The target was a bacterial VapC family toxin of a type II toxin-antitoxin system.

Target sequence: MFLLDTNICIFLIKKKNQILIDKINKNYNKGIFISTLTLAELEFGIQNSEQKEKNRISLIEFLTIFDVLPFEERDTQAFGIIKADLRKSGNLISSIDALLAAQAISRNLIFITNNTKEFKRVKNLIFEDWSQ

Starting nanobody binder, numbered sequentially along the chain: EVQLLESGGGLVQPGGSLRLSCAASGFTFYNRALSWVRQAPGKGPEWVSAIFSGGGITDYADSVKGRFTISRDNSKNTLYLQMNSLRAEDTAVYYCAKGSTKFGNLFFYRGQGTLVTVSS

Predicted starting complex, target first:
């Protein structure tokens, strides 16, 4: 089962990458999730846009395709471990990226991202780049 | 197999009300956003309304805001559309829908539709 990064969701909404679309089609029956953290980021993008209504319709259509996975109490321990490990090594990643990685680890999900340089520094994260 | 079955359409006078239902099966209902779309005779499909998986967040096309209310009962796997203050321009076949044609037809499902006719 898979968890999508926010950037991957944006590429899908814009239909900008056929390799990514093909990977989604091939793996759809294996379970593909979107975090409530990603939903929060996408809602922020709507409020910052000049085309709020159009972008909200696009988001709603996108959300009819995939299952939404809430960030929960069980994910919080993995976040603490990741954040502490990255602080020790001097490798800063955003708090949202660390929360997404924590959710993927605690739920035993494969994380789908195009930002492999950042996420390779997260211990115990299994990730794939479906954009290439 | 994904199945969506719309019902509750009919003939109604302008200003009247109808409640549409959509029985869903073959997918996990409670963690998926769902929508209503409609198609008037000789026109392309028009998005009407959508509801998030928890039922607390809804959105509507401007043409139906304040008149239509989308809701869901996750215990019955059923989507609803309450239509009030109906107008002649609301005449269409109404479909509940899962997915979007923007990502290819493989992820777009709708039922057979239910006809709503608004006529005096």
């Amino acid at each position: 089962m898979f968890l999508l990064d926010t950037n991957i969701c944006i590429f899908l909404i814009k239909k900008k990458n056929q390799i990514l679309i093909d990977k989604i089609n091939k793996n759809y029956n294996k379970g593909i999730f979107i975090s409530t953290l990603t939903l929060a980021e996408l809602e922020f993008g709507i409020q910052n846009s000049e085309q709020k209504e159009k972008n909200r319709i696009s988001l709603i259509e996108f959300l009819t395709i995939f299952d939404v996975l809430p960030f929960e109490e069980r994910d919080t321990q993995a976040f603490g471990i990741i954040k502490a490990d990255l602080r020790k090594s001097g490798n800063l990643i955003s708090s949202i990226d660390a929360l997404l990685a924590a959710q993927a680890i605690s739920r035993n999900l494969i994380f789908i991202t195009n930002n492999t340089k950042e996420f390779k520094r997260v211990k115990n994260l299994i990730f794939e780049d479906w954009s290439q | 197999e994904v199945q969506l079955l719309e019902s509750g359409g009919g003939l109604v006078q302008p200003g009247g009300s109808l409640r549409l239902s959509c029985a869903a099966s073959g997918f996990t209902f409670y963690n998926r956003a769902l929508s209503w779309v409609r198609q008037a005779p000789g026109k392309g499909p028009e998005w009407v309304s959508a509801i998030f998986s928890g039922g607390g967040i809804t959105d509507y096309a401007d043409s139906v805001k304040g008149r239509f209310t989308i809701s869901r009962d996750n215990s019955k796997n059923t989507l609803y559309l309450q239509m009030n203050s109906l107008r002649a321009e609301d005449t269409a076949v109404y479909y509940c829908a899962k997915g979007s044609t923007k990502f290819g037809n493989l992820f777009f499902y709708r039922g057979q539709g239910t006809l709503v006719t608004v006529s005096s």

All structures, and all judgments of whether a replacement strengthened, weakened or preserved binding, came from computation rather than measurement.

The first mutant changed binder glycine 99 to serine, and predicted binding worsened. In the starting design, the backbone of this CDR3 glycine hydrogen-bonded to target Thr64. The mutant could not be placed reliably on the target, but so close a backbone approach may have left little room for a side chain.

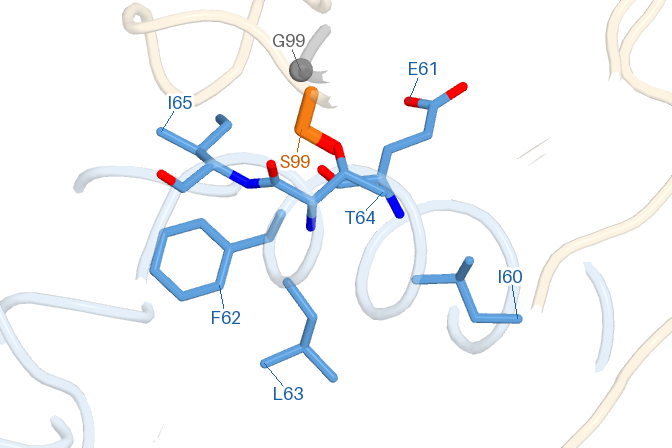
Glycine 99 to serine, laid onto the earlier pose near target Ile60 to Ile65, with the old residue gray, the new one orange and target residues blue. The close-ups each come from a single predicted structure, whose polar contacts are dashed; only those that persist from model to model count as bonds in the text.

By the model's reckoning, the alanine 33 to serine mutant was a weaker binder than the starting design. Ala33, in CDR1, had rested against target Leu63 and Thr64. No dependable pose emerged for serine, whose hydroxyl may have been poorly suited to a largely nonpolar contact.

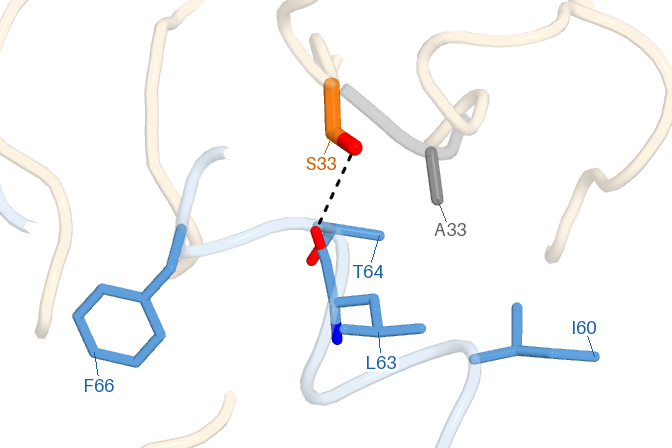
Alanine 33 to serine, with target Ile60, Leu63, Thr64 and Phe66.

Computational assessment placed phenylalanine 107 to leucine about level with the starting design, which was retained. The CDR3 ring had lain against target Asn25 and Tyr28. The mutant's pose was uncertain, so whether leucine took over those contacts remained unknown.

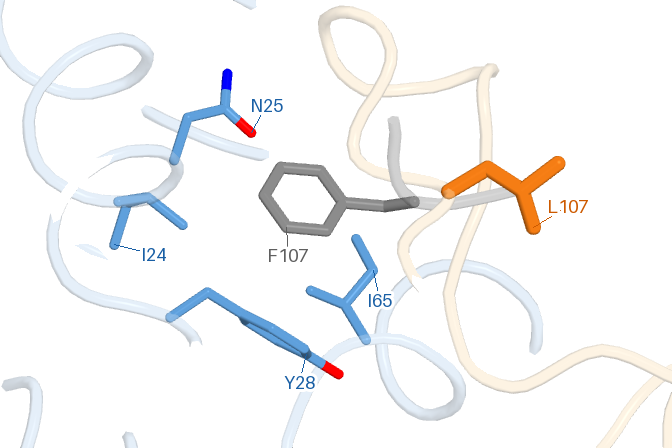
Phenylalanine 107 to leucine, with target Ile24, Asn25, Tyr28 and Ile65.

Predicted binding after the change of glycine 99 to aspartate was worse than that of the starting design. As with serine, no reliable pose remained to show the backbone hydrogen bond to target Thr64. Added bulk offered an explanation common to both replacements, with the charge possibly a further burden.

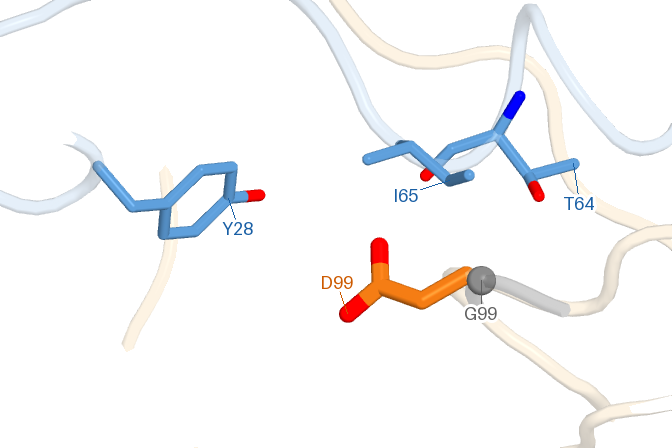
Glycine 99 to aspartate, laid onto the earlier pose, with target Tyr28, Thr64 and Ile65.

Modelled affinity following the change of leucine 106 to histidine was roughly maintained. Leu106, in CDR3, had no persistent target contact, whereas the polar histidine ring lay against target Asn25 and hydrogen-bonded to it. Binder Arg32, however, lost its hydrogen bond to the backbone of target Thr64. Gain and loss may have cancelled, and the replacement was not kept.

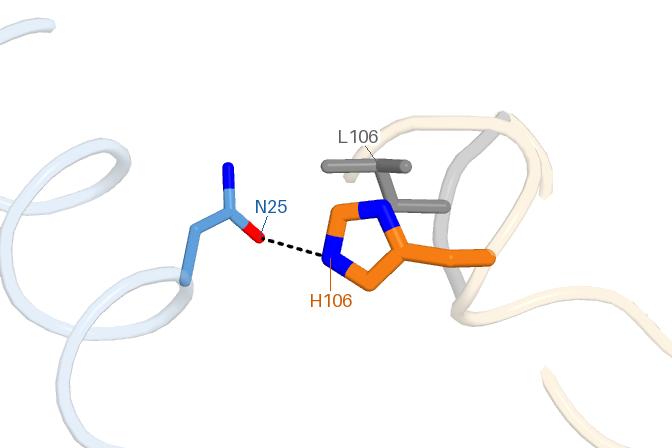
Leucine 106 to histidine, with target Asn25.

For arginine 32 to methionine, the predicted consequence was poorer binding. Arg32, in CDR1, had formed a salt bridge with target Asp67 and hydrogen bonds to target Tyr28 and the backbone of Thr64, Ile65 and Phe66, while also packing against that stretch. Methionine gave no trustworthy pose, plausibly because it offered length without the charge or hydrogen-bond donors of arginine.

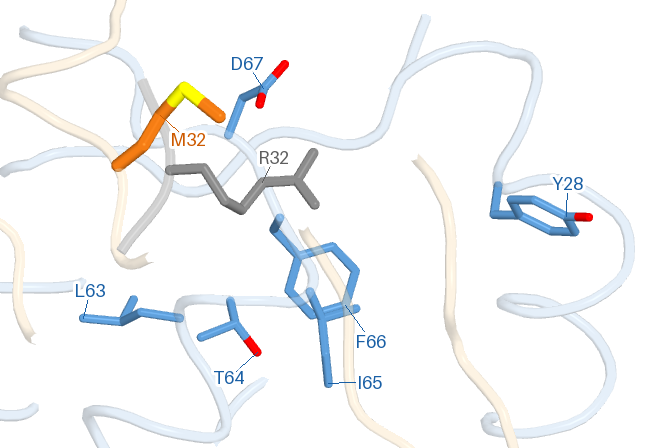
Arginine 32 to methionine, with target Tyr28 and Leu63 to Asp67.

The model judged the alanine 33 to histidine mutant a weaker binder than the starting design. Its placement was unresolved, but an imidazole ring may have been too large or too polar for the spot where the alanine methyl met target Leu63 and Thr64.

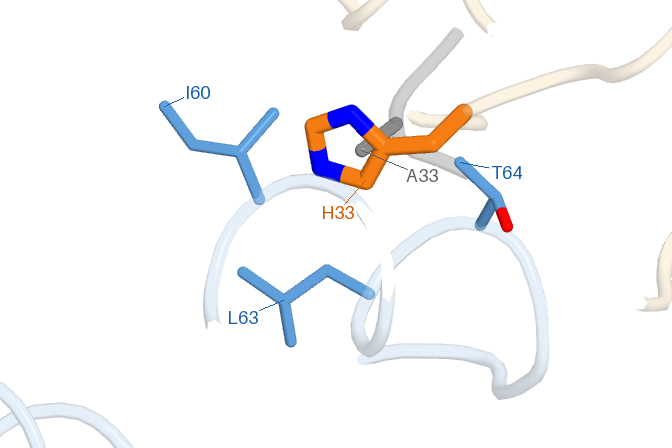
Alanine 33 to histidine, with target Ile60, Leu63 and Thr64.

The calculation ranked leucine 106 to isoleucine about even with the starting design, and it was not carried forward. Where leucine had lacked a steady partner, isoleucine just grazed target Asn25. Elsewhere, binder Asp59 lost its packing and salt bridge with target Arg56, without an evident net cost.

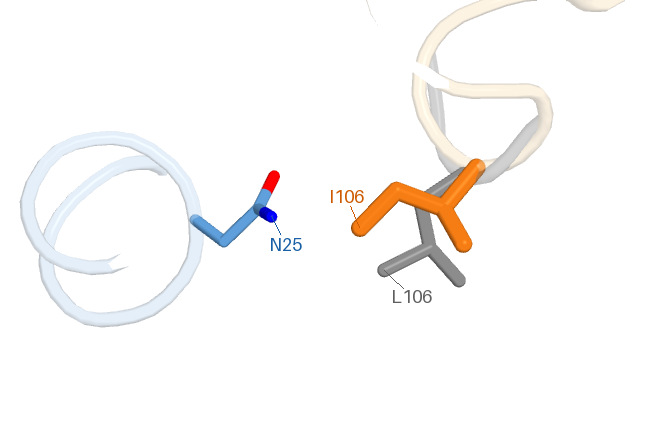
Leucine 106 to isoleucine, with target Asn25.

Binding after the change of leucine 34 to arginine was expected to be worse than that of the starting design. This CDR1 leucine had only brushed target Thr64, and the mutant had no reliable pose, so contacts did not explain the result. This position usually faces the nanobody core, where a charge could have disturbed the loop's support.

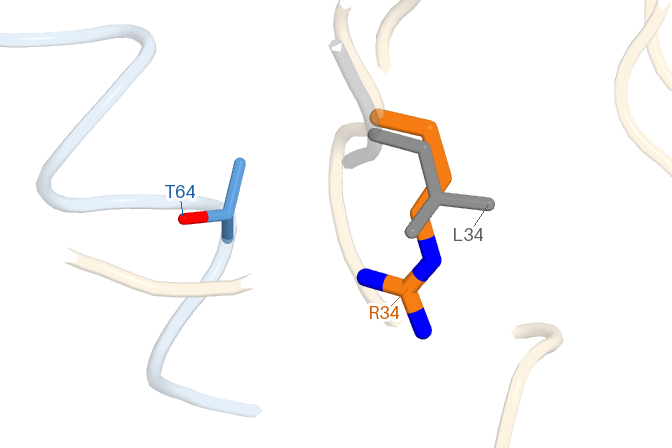
Leucine 34 to arginine, with target Thr64.

Computed affinity following the change of arginine 32 to tyrosine decreased, and no convincing complex was obtained. Tyrosine could donate a hydrogen bond, but could not reproduce the salt bridge to target Asp67 and was unlikely to match the reach of arginine across the neighboring target backbone.

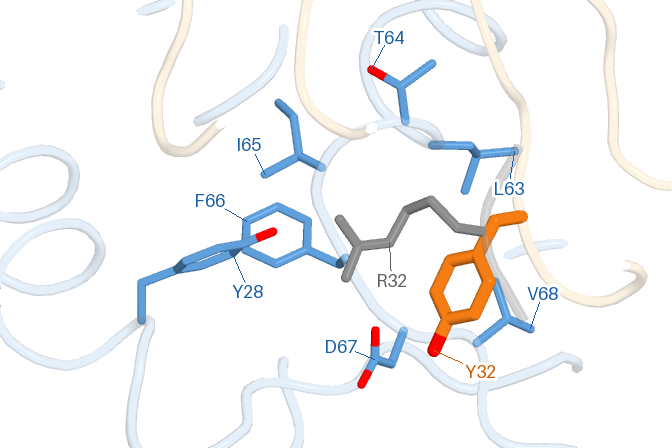
Arginine 32 to tyrosine, with target Tyr28 and Leu63 to Val68.

The next mutant changed glycine 99 to glutamine, and predicted binding declined. Its pose was too uncertain to establish the fate of the hydrogen bond to target Thor64. Small, acidic and longer neutral side chains had all fared worse, suggesting a need for the compactness or backbone freedom of glycine.

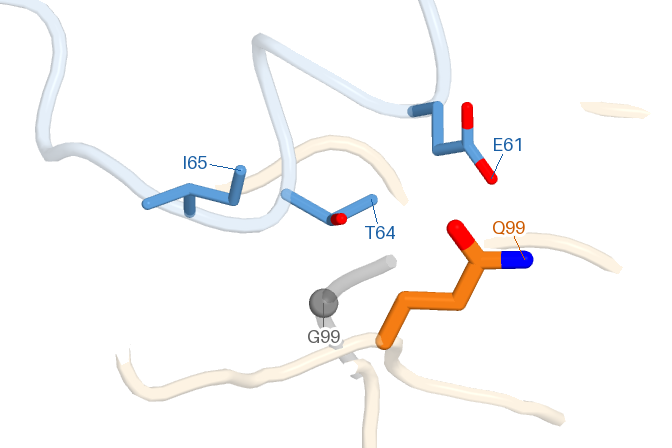
Glycine 99 to glutamine, with target Glu61, Thor64 and Ile65.

According to the model, the phenylalanine 107 to serine mutant bound about as well as the starting design, which remained the best design so far. Serine gave up the packing against target Asn25 and Tyr28 and found no lasting contact of its own. Together with the leucine result, this suggested that the ring contributed little in the starting design.

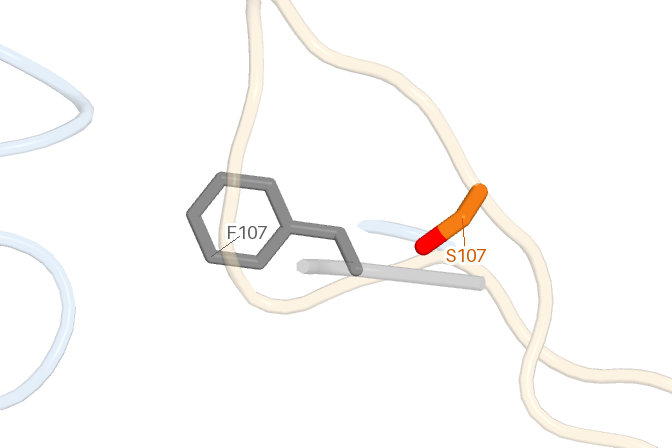
Phenylalanine 107 to serine, with the old binder laid onto the new pose and no target residue near enough to draw.

Computational assessment placed phenylalanine 108 to aspartate far above the starting design, and this mutant became the best design so far. Local contacts did not explain the gain: Phe108, in CDR3, had no steady target partner, and Asp108 sat near the like charge of target Glu61.

Elsewhere, binder Ala33 gained a backbone-to-backbone hydrogen bond with target Leu63, and binder Arg32 and Lys98 gained packing against target Asp67 and Thr64, respectively. Arg32 lost its hydrogen bond to the target Thr64 backbone, and binder Asp59 lost packing against target Arg56 and Ile60. The replacement may therefore have acted indirectly, by reshaping CDR3 and reseating the binder.

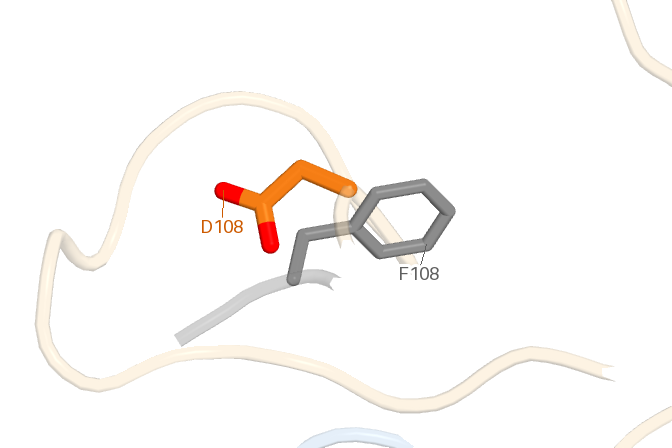
Phenylalanine 108 to aspartate, with the old binder laid onto the new pose and no target residue near enough to draw.

With Asp108 in place, predicted binding after the change of phenylalanine 52 to tyrosine was better than that of the best design so far, and both replacements were carried forward. The CDR2 ring still lay against target Leu39 and Leu63, while tyrosine added hydrogen bonds to target Glu43 and Arg56. Its hydroxyl apparently suited a hydrophobic patch bordered by charged residues.

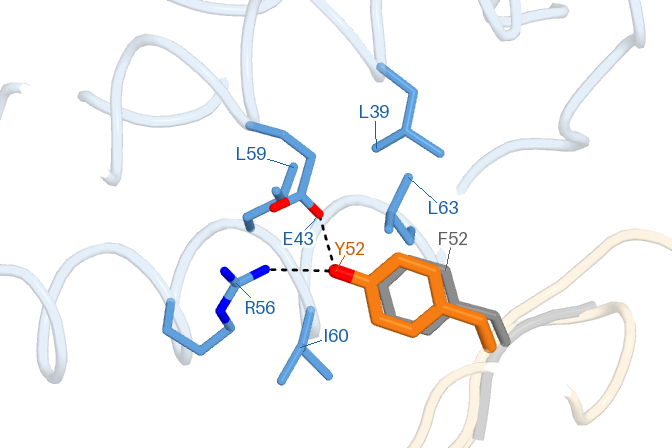
Phenylalanine 52 to tyrosine, with target Leu39, Glu43, Arg56 and Leu63 among the residues drawn.

Modelled affinity following the change of alanine 33 to phenylalanine fell relative to the best design so far. Phe33 kept the packing and backbone hydrogen bond with target Leu63 and also reached target Leu39, Thr64 and Val68. Binder Arg32 gained a hydrogen bond to the target Phe66 backbone, and binder Leu106 met target Ile57. However, binder Tyr52 lost its packing against target Leu63, as did Arg32 against target Thor64. The large ring may have made its contacts at the expense of more useful ones, and it was not kept.

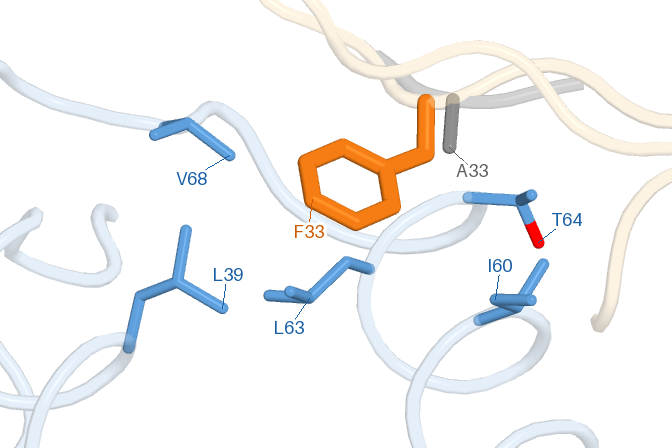
Alanine 33 to phenylalanine, with target Leu39, Ile60, Leu63, Thr64 and Val68.

For arginine 32 to serine, the predicted consequence was weaker binding than that of the best design so far. Serine retained only packing against target Thor64, giving up the hydrogen bonds to target Tyr28 and Ile65, the packing along Ile65 to Asp67, and the salt bridge. Binder Ala33 gained packing against target Thor64, binder Lys98 hydrogen-bonded to that residue's backbone, and binder Asp108 no longer lay near target Glu61, but these shifts apparently did not compensate.

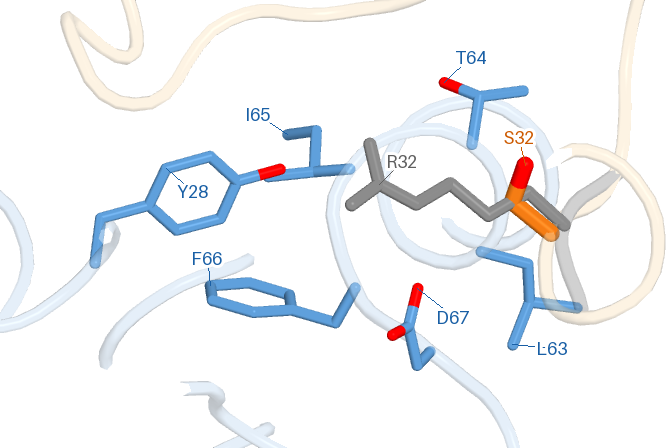
Arginine 32 to serine, with target Tyr28 and Leu63 to Asp67.

The best design overall combined phenylalanine 108 to aspartate with phenylalanine 52 to tyrosine. It was predicted to bind far better than the starting design, and its interface was modelled with confidence.

Final sequence: EVQLLESGGGLVQPGGSLRLSCAASGFTFYNRALSWVRQAPGKGPEWVSAIYSGGGITDYADSVKGRFTISRDNSKNTLYLQMNSLRAEDTAVYYCAKGSTKFGNLFDYRGQGTLVTVSS

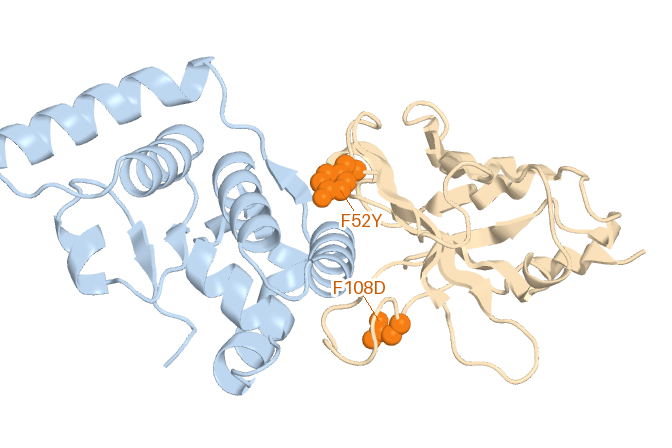
The final complex, with the target pale blue, the binder pale orange and the side chains of binder Tyr52 and Asp108 as orange spheres.

Taken together, the predictions favored a binder that engaged the target helix from Arg56 to Ile65 and the strand after it. They favored arginine at binder position 32, reaching target Tyr28, Asp67 and the nearby backbone; a small, nonpolar alanine at 33 against target Leu63; and glycine at 99 beside target Thor64. At 52 they favored tyrosine, which combined aromatic packing with hydrogen bonds to target Glu43 and Arg56. At 108, aspartate was strongly preferred to phenylalanine, probably for indirect reasons.

In the final model, binder Phe103 also occupied a largely hydrophobic patch that included target Leu12, Ile21, Ile24, Ile65 and Phe66, although no mutant tested it. Binder positions 106 and 107 tolerated replacement in the starting design, but both finally lay against target Glu61, with Phe107 also meeting Ile57 and Ile60, so that tolerance may not have persisted. The predictions argued against adding a side chain at binder position 99, adding bulk or polarity at 33, placing arginine at 34 or giving up the arginine at 32.